Mutational analysis of a nanobody designed against a Camelina 14-3-3-like protein

The target was the 14-3-3-like protein GF14 iota isoform X1 from Camelina sativa, in a sequence that may represent only part of the protein. The site was a largely helical surface of mixed charged and nonpolar residues, and the binder was a 114-residue nanobody (VHH). All structures and outcomes were computed predictions, and none was tested experimentally.

Target sequence: MSSSGSDKERETFVYMTKLSEQAERYDEMVETMKKVARVNSELTVEERNRLSVGYKNVIRARRASWKIMSSIKQNEECKGNESNVKHIKGYRQKVEDELANICQDILKPH

Starting nanobody: QVQLQESGGGLVQAGGSLRLSCAASGSIDRIALMGWYRQAPGKQREFVAISRRSGTDYAGSVKGRFTISRDNAKNTVYLQMNSLEPEDTAVYYCNVLAEIQFYWGQGTQVTVSA

Modelled complex:
């Protein structure tokens, strides 16, 4: 006896991942697609491909942020602003930790 | 460019222990993620253990027997493998996320004889 409530919930999550993809809200896209996986244990080939696209985009965004902060850090070093350099290092580490979380999701699928 | 050097593999009898090491060298000061994967003959590479600042996680088949640890000062990750079983026989690979890039080691053979 399949649960029609669970099937409806899954269909809603799949639709929402398509919406968030079209809206280029990739963090939400990935999180919603993980909800699809938690409702049922298997993703279709299309769903796995969509999740892969989402992950590629969230990784790209974090890498871009890291590079921007590294450029700003270099400028602050040239000015001798040691306090700002320390702040930028902390912020880069936060982005690096976000990347690690994303990569753990990929390396240990749900 | 980061290079990874695994060591500590070898032949051991069932019930024994091994400790694997994976040392990262190069100009990278921080590693946000360290992990171990393994590939047995004829099988796909599978997850073993992963370590992040927020914690660690293990594959169900090794939980309670294997312990991942890290020495951030040496940029080295370890895998302590206890109560080894023949099913643990595989090539073990380390991987790291150093700043924004992934790196994989070349692997070290672990062979567990009955």
């Amino acid at each position: 006896m399949s649960s029609s409530g669970s099937d409806k919930e899954r269909e809603t999550f799949v639709y929402m991942t398509k919406l968030s993809e079209q809206a280029e809200r990739y963090d939400e896209m990935v999180e919603t697609m993980k909800k699809v996986a938690r409702v049922n244990s298997e993703l279709t080939v299309e769903e796995r491909n969509r999740l892969s696209v989402g992950y590629k985009n969230v990784i790209r965004a974090r890498r871009a942020s890291w590079k921007i902060m590294s450029s700003i850090k270099q400028n602050e070093e040239c000015k001798g602003n040691e306090s700002n350099v320390k702040h930028i290092k902390g912020y880069r580490q936060k982005v690096e930790d976000e990347l690690a979380n994303i990569c753990q999701d990929i390396l240990k699928p749900h | 460019q980061v290079q990874l050097q695994e060591s500590g593999g070898g032949l051991v009898q069932a019930g024994g222990s091994l400790r694997l090491s994976c040392a990262a060298s190069g100009s990278i000061d921080r590693i946000a993620l360290m992990g171990w994967y393994r590939q047995a003959p004829g099988k796909q590479r599978e997850f073993v253990a992963i370590s992040r600042r927020s914690g660690t996680d293990y594959a169900g088949s090794v939980k309670g027997r294997f312990t991942i640890s890290r020495d951030n000062a040496k940029n080295t990750v370890y895998l302590q493998m206890n109560s080894l079983e023949p099913e643990d026989t595989a090539v073990y690979y380390c991987n790291v996320l150093a700043e924004i890039q992934f790196y994989w080691g070349q692997g070290t053979q672990v062979t567990v004889s009955a």

Residues were numbered sequentially along each chain, not by an antibody scheme. Each step mutated the best design so far, called the reference, and was compared with it.

Step 1 applied R30K/L33F/L97F to the starting design. In CDR1, Arg30 formed a salt bridge with target Glu96 but lay near target Arg92, and Leu33 rested on target Ala100, Cys103 and Gln104. Leu97 in CDR3 touched target Leu99 and Ala100. With these mutations, the binder's predicted hold loosened, and they were dropped. The variant could not be placed reliably, so no contacts explained the loss.

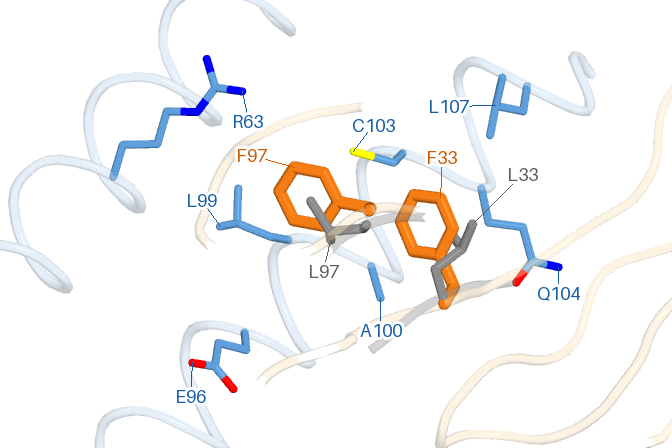
L33F and L97F laid onto the reference pose near target Leu99, Ala100, Cys103 and Gln104, with old side chains gray, new ones orange and target residues blue. These views use one predicted model apiece and draw its polar contacts as dashes; the description keeps to bonds found in a majority of the models.

Step 2 made L33I alone, at the CDR1 leucine lying against target Ala100, Cys103 and Gln104. It was flagged for a large predicted loss of affinity and discarded. No dependable binding geometry emerged. Because the two residues are isomers, the position was probably sensitive to shape, such as branching next to the backbone.

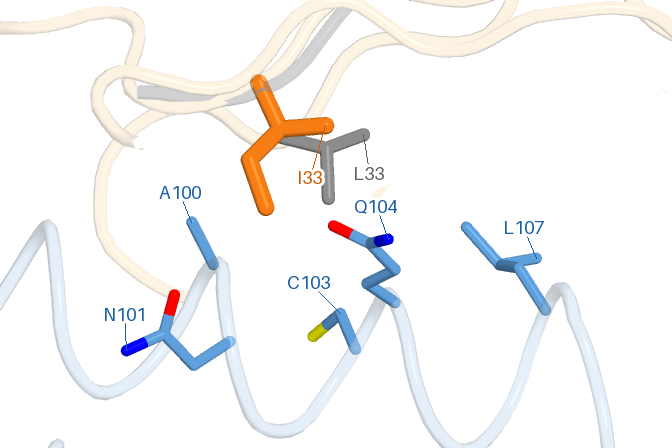
L33I laid onto the reference pose, with target Ala100, Cys103 and Gln104.

Step 3 combined R30Y/D57E/Y58F. Binder Arg30 sat by target Glu96 and Arg92; in CDR2, Asp57 paired with target Lys108 and Tyr58 made no lasting contact. When these were applied, binding was predicted to strengthen, and the variant became the reference. Binder Tyr30 lay along target Gln93, Glu96 and Asp97, hydrogen-bonding to the last, while Glu57 bonded to target Gln104. Binder Asp29 gained a salt bridge with target Arg92. Removing a positive charge near that arginine plausibly helped, although no mutation was isolated.

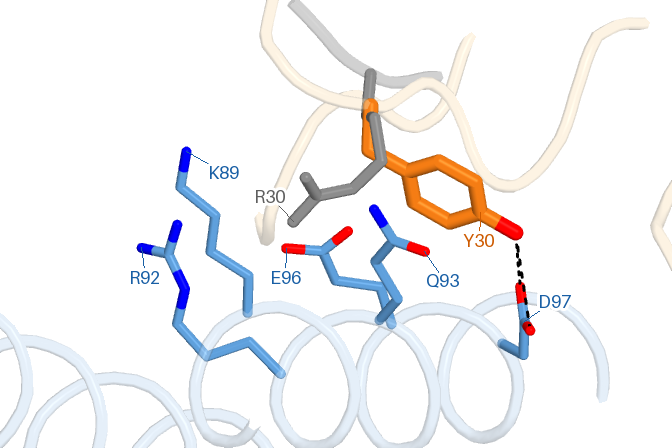
R30Y with target Arg92, Gln93, Glu96 and Asp97.

Step 4 introduced A32P in CDR1, where the alanine touched target Glu96. With proline, the modelled hold loosened, and alanine was kept. Pro32 reached both Glu96 and Ala100 of the target, but CDR2 contacts rearranged, and binder Ser54 lost a hydrogen bond to target Asn101. The rigid ring may have disturbed how the loops settled.

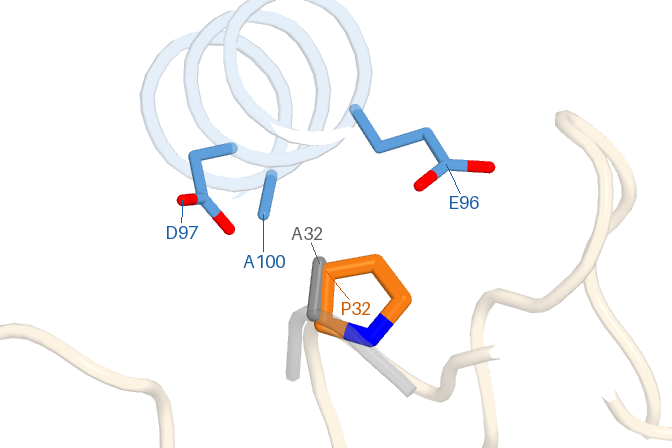
A32P with target Glu96, Asp97 and Ala100.

Step 5 made A32V/I50M/L97Y. Binder Ala32 touched target Glu96, Ile50 in CDR2 touched target Gln104, and Leu97 met target Leu99 and Ala100. The set was flagged for a large predicted affinity loss and rejected. Without a trustworthy model of the complex, crowding by the altered side chains remained a conjecture.

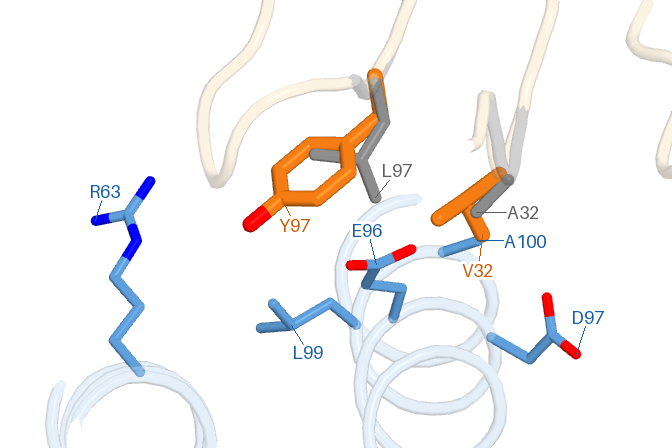
A32V and L97Y laid onto the reference pose, with target Glu96, Leu99 and Ala100.

Step 6 tested E99N in CDR3, where the glutamate leaned on target Trp66. When it was applied, contact with the target was expected to strengthen, and the mutation was carried forward. Asn99 made a backbone hydrogen bond with target Glu96, and binder Ile100 exchanged contact with target Lys67 for Arg62. A neutral amide probably approached the acidic Glu96 more easily than a carboxylate had.

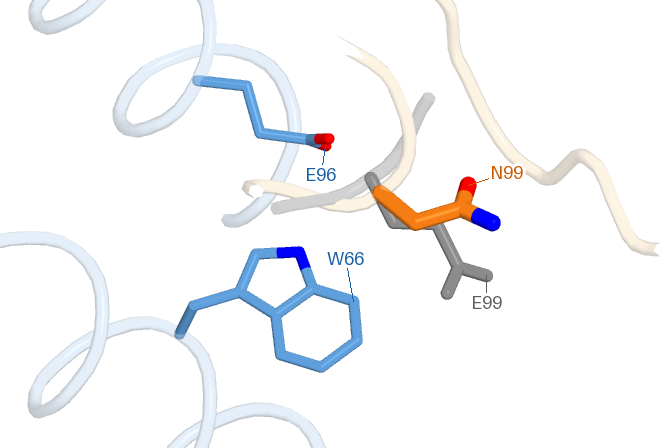
E99N with target Trp66 and Glu96.

Step 7 made E57Q/I100W. Binder Glu57 hydrogen-bonded to target Gln104. Ile100 in CDR3 nestled among target Arg62, Arg63, Trp66, Glu96 and Leu99, with backbone hydrogen bonds to Arg63 and Glu96. With this pair, the predicted hold loosened greatly, and the reference stood. Gln57 kept its bond, but Trp100 lost both backbone bonds, the nanobody shifted, and its Asp29 parted from target Arg92. The indole was the likelier cause, being perhaps too large for the space.

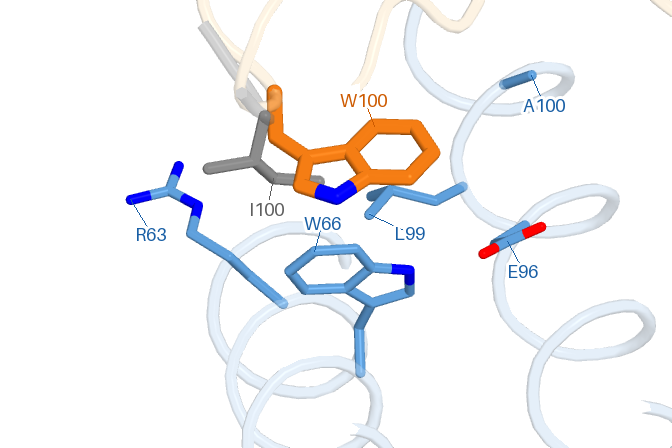
I100W with target Arg63, Trp66, Glu96 and Leu99, the earlier binder laid onto the new pose.

Step 8 combined A32P/E57G/N99P. Binder Ala32 and Asn99 both engaged target Glu96, and Glu57 bonded to target Gln104. The prediction flagged a large loss of affinity, and none was retained. Pro32 met target Ala100, Gly57 only grazed target Lys108, and Pro99 touched target Trp66 and Glu96 without the backbone bond. Glycine has no side chain and proline no amide hydrogen, which could account for the missing hydrogen bonds.

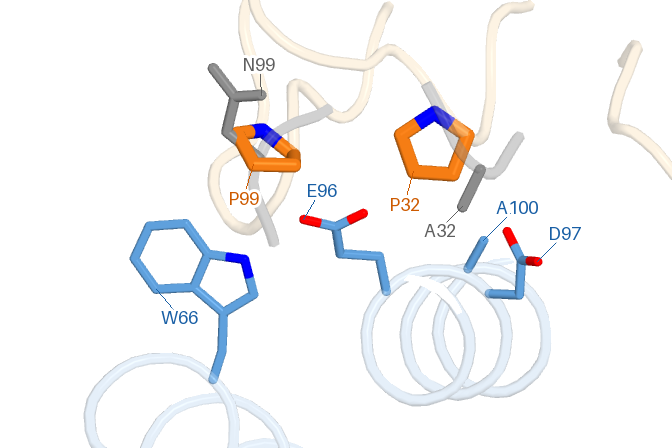
N99P and A32P with target Trp66, Glu96 and Ala100.

Step 9 placed L97R where the binder's leucine covered target Leu99 and Ala100. When it was applied, binding was predicted to weaken sharply, so leucine stayed. Arg97 kept those contacts and reached target Cys103, but came close to target Arg63, and the binder moved. A charge on a nonpolar patch, beside a like charge, was probably costly.

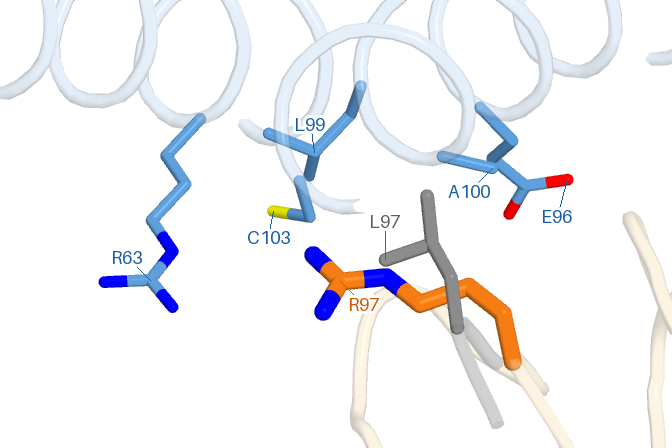
L97R with target Arg63, Leu99, Ala100 and Cys103.

Step 10 made A98S/F102W in CDR3. Ala98 only brushed target Glu96, whereas Phe102 lay against target Ile59, Leu99 and Leu107. With both changes, the computed hold loosened, and they were set aside. Ser98 remained marginal, and Trp102 touched target Cys103 and Leu107, while binder Ile100 lost its backbone bond to target Glu96. The larger ring may have displaced the loop.

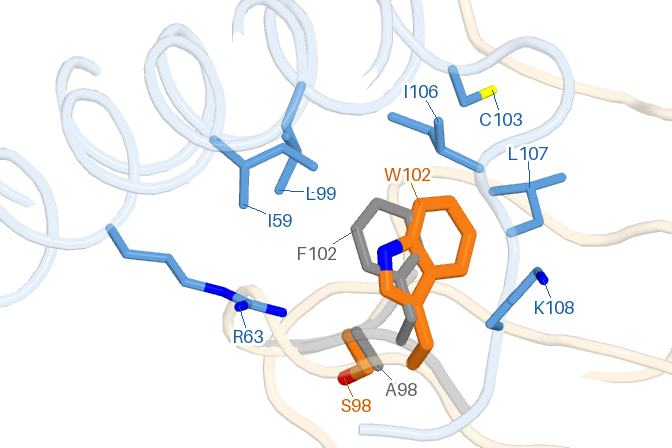
F102W and A98S with target Ile59, Leu99, Cys103 and Leu107.

Step 11 made N95Y/L97F, also in CDR3. Asn95 scarcely reached target Leu107, and Leu97 covered target Leu99 and Ala100. The pair was flagged for a predicted affinity gain, and the variant became the reference. Tyr95 lay against target Gln104 and Leu107 and hydrogen-bonded to the glutamine, while Phe97 extended the nonpolar contact to target Cys103. The binder repositioned, loosening its Ala32 from target Glu96 but linking its Asp29 to target Lys89 and its Arg53 to target Gln93. Together the rings probably covered the helix more fully.

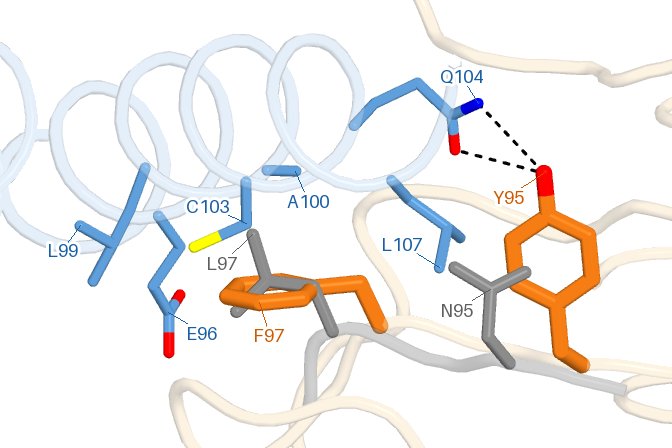
L97F and N95Y with target Leu99, Ala100, Cys103, Gln104 and Leu107.

Step 12 combined Y30D/I50V/F97H. Binder Tyr30 lay along target Gln93, Glu96 and Asp97, Ile50 touched target Gln104, and Phe97 covered target Leu99, Ala100 and Cys103. When these were applied, contact was expected to weaken greatly, and the reference was unchanged. Asp30 faced the like charge of target Glu96, Val50 hardly reached target Gln104, and His97 no longer met target Cys103. Repulsion and thinner packing may both have contributed.

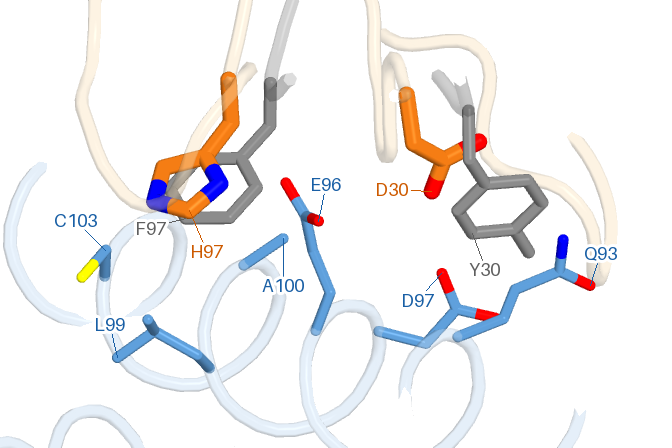
F97H and Y30D with target Glu96, Asp97, Leu99 and Cys103.

Step 13 made Y95V/F102Y. Binder Tyr95 engaged target Gln104 and Leu107, and Phe102 now rested on target Cys103 and Leu107. With these mutations, the predicted hold slackened, and neither was kept. Val95 made no stable contact, and framework Tyr37 lost its bond to the backbone of target Leu107. Tyr102 added hydrogen bonds to target Gln104 and the Ala100 backbone, but these apparently did not compensate.

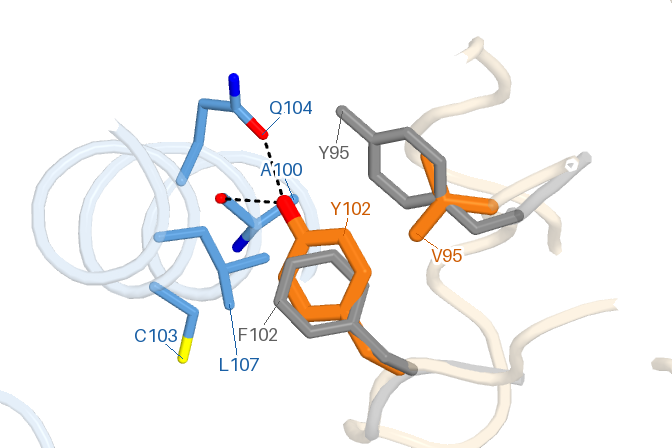
F102Y and Y95V with target Ala100, Cys103, Gln104 and Leu107.

Step 14 tested F97W at the binder ring covering target Leu99, Ala100 and Cys103. It was flagged for a predicted loss of affinity, and phenylalanine remained. Trp97 touched the same residues, although binder Arg53 lost its hydrogen bond to target Gln93. The local contacts did not explain the result.

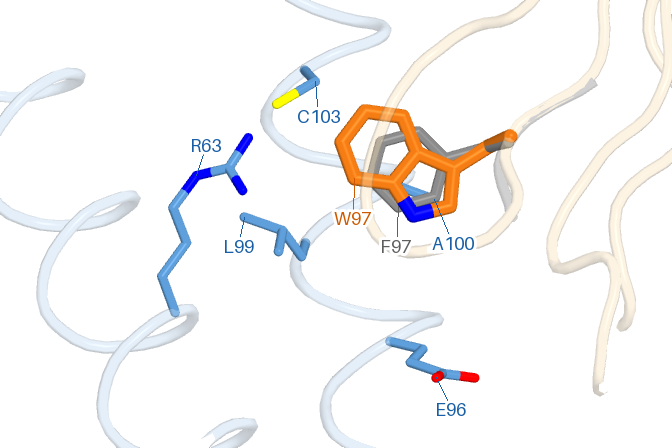
F97W with target Leu99, Ala100 and Cys103.

Step 15 introduced A32I, at a binder alanine that now only skimmed target Glu96, Asp97 and Ala100. When it was applied, modelled binding weakened markedly, and it was rejected. Ile32 pressed on target Glu96, the nanobody shifted, and its Asp29 lost the salt bridges to target Lys89 and Arg92. As with proline, a larger residue here seemed to cost contacts elsewhere.

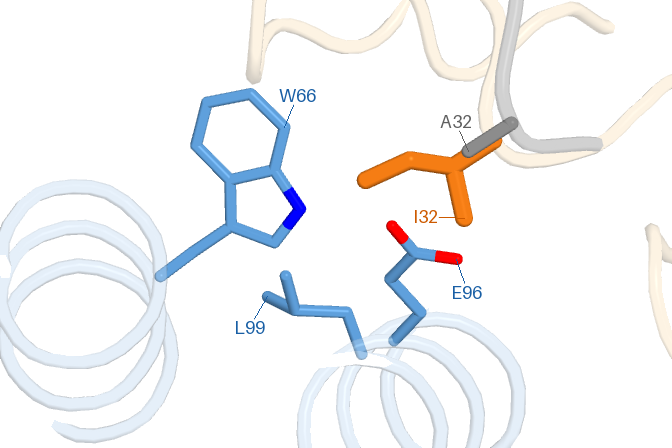
A32I with target Trp66, Glu96 and Leu99, the earlier binder laid onto the new pose.

Step 16 made L33F/Y95N. Binder Leu33 and Tyr95 both touched target Gln104, and the tyrosine also lay on target Leu107. With this pair, the predicted hold loosened greatly, and the reference stood. Phe33 met target Ala100 and Gln104, but Asn95 only grazed target Leu107, whose backbone lost its bond to binder Tyr37. Removing the tyrosine probably left a gap that the new ring could not fill.

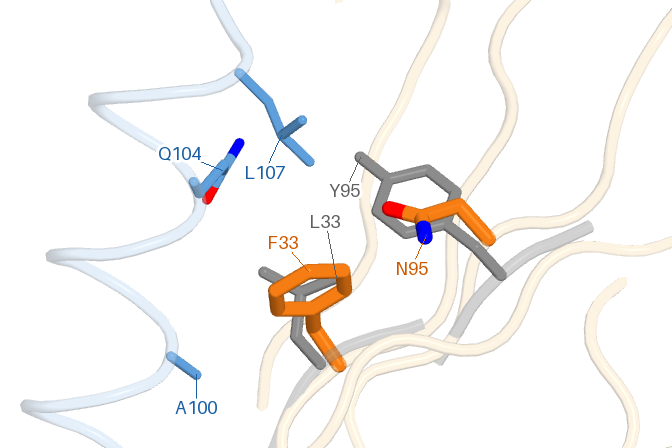
L33F and Y95N with target Ala100, Gln104 and Leu107.

Step 17 made D29N/Y95N. Asp29 in CDR1 paired with target Lys89 and Arg92, and binder Tyr95 engaged target Gln104 and Leu107. The prediction flagged an affinity loss, and both were discarded. Each asparagine made only faint contact, so the salt bridges and ring packing disappeared together. The decline was milder than in step 16, suggesting that Phe33 had carried a cost of its own there.

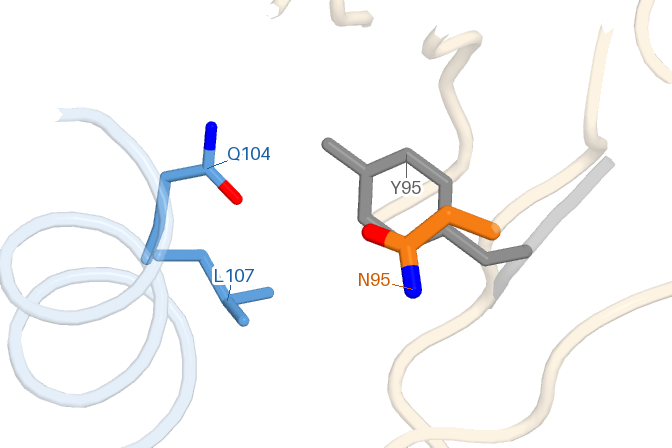
Y95N with target Gln104 and Leu107.

Step 18 tested R53N in CDR2, where the arginine hydrogen-bonded to target Gln93 and formed a salt bridge with target Asp97. When it was applied, binding was predicted to persist about unchanged, and the reference was kept. Asn53 merely brushed target Asp97. The arginine's interactions may have offered little net benefit, as is common when polar groups compete with water.

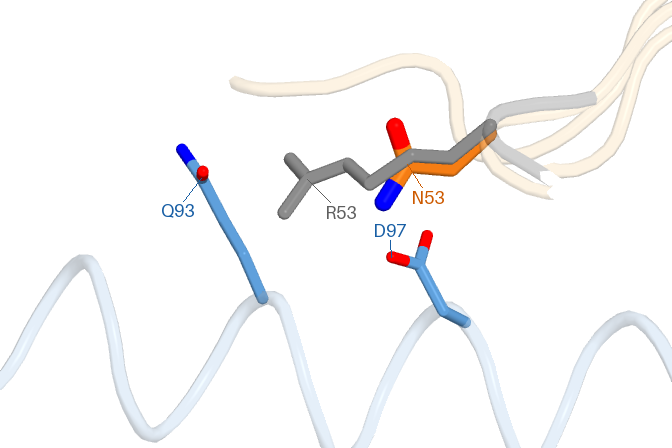
R53N with target Gln93 and Asp97.

Step 19 combined A32V/F97Y/I100T. Binder Ala32 skimmed the helix around target Glu96, Phe97 covered target Leu99, Ala100 and Cys103, and Ile100 sat against target Arg63, Trp66 and Leu99. With these mutations, the computed hold loosened greatly, and they were dropped. The binder's placement was too uncertain to assign contacts, though added bulk at position 32 and hydroxyl groups on nonpolar surfaces were plausible causes.

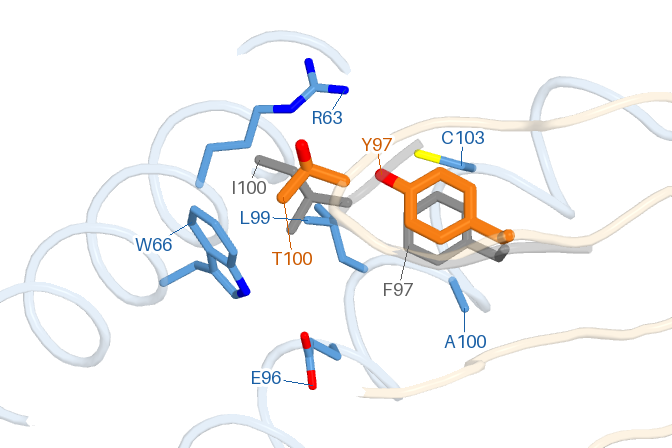
F97Y and I100T laid onto the reference pose, with target Arg63, Trp66, Leu99 and Cys103.

The best design overall was the reference from step 11, carrying R30Y/D57E/Y58F/N95Y/L97F/E99N. It was predicted to bind far better than the starting nanobody, and its interface was modelled with confidence.

Final nanobody: QVQLQESGGGLVQAGGSLRLSCAASGSIDYIALMGWYRQAPGKQREFVAISRRSGTEFAGSVKGRFTISRDNAKNTVYLQMNSLEPEDTAVYYCYVFANIQFYWGQGTQVTVSA

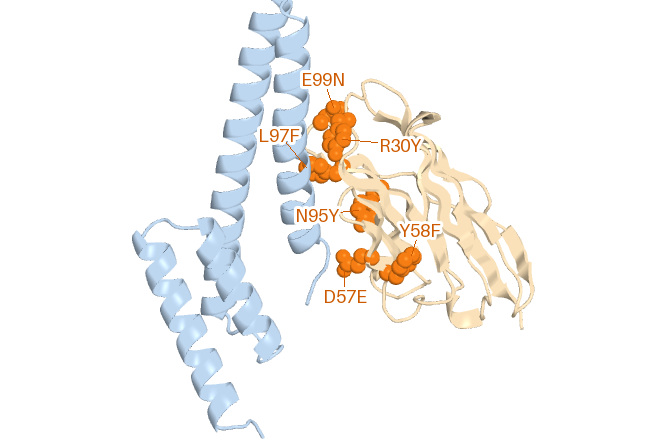
The final complex, with the target pale blue, the binder pale orange and side chains that differ from the start as orange spheres.

Overall, the predictions favored a binder that covered target Leu99, Ala100, Cys103, Gln104 and Leu107 with closely fitting, mostly nonpolar side chains. On the binder these were Tyr95 and Phe97, introduced together, along with Leu33, Ile50, Phe102 and framework Tyr37 and Trp104. Binder Ile100 extended this surface to target Arg63 and Trp66. Around it, the preferred binder had neutral Tyr30 and Asn99 near target Glu96, acidic Asp29 facing target Lys89 and Arg92, and Glu57 facing target Lys108. The salt bridge of binder Arg53 appeared dispensable.

Single mutations argued against isoleucine or proline in place of the binder's small Ala32, isoleucine at position 33, and arginine or tryptophan at 97. Evidence from combinations, which was less certain, disfavored an acid at 30, phenylalanine at 33, small residues at 95, polar rings at 97 and tryptophan at 100 or 102. Added bulk was favored where it extended contact along the target helix while leaving the neighboring loops well engaged.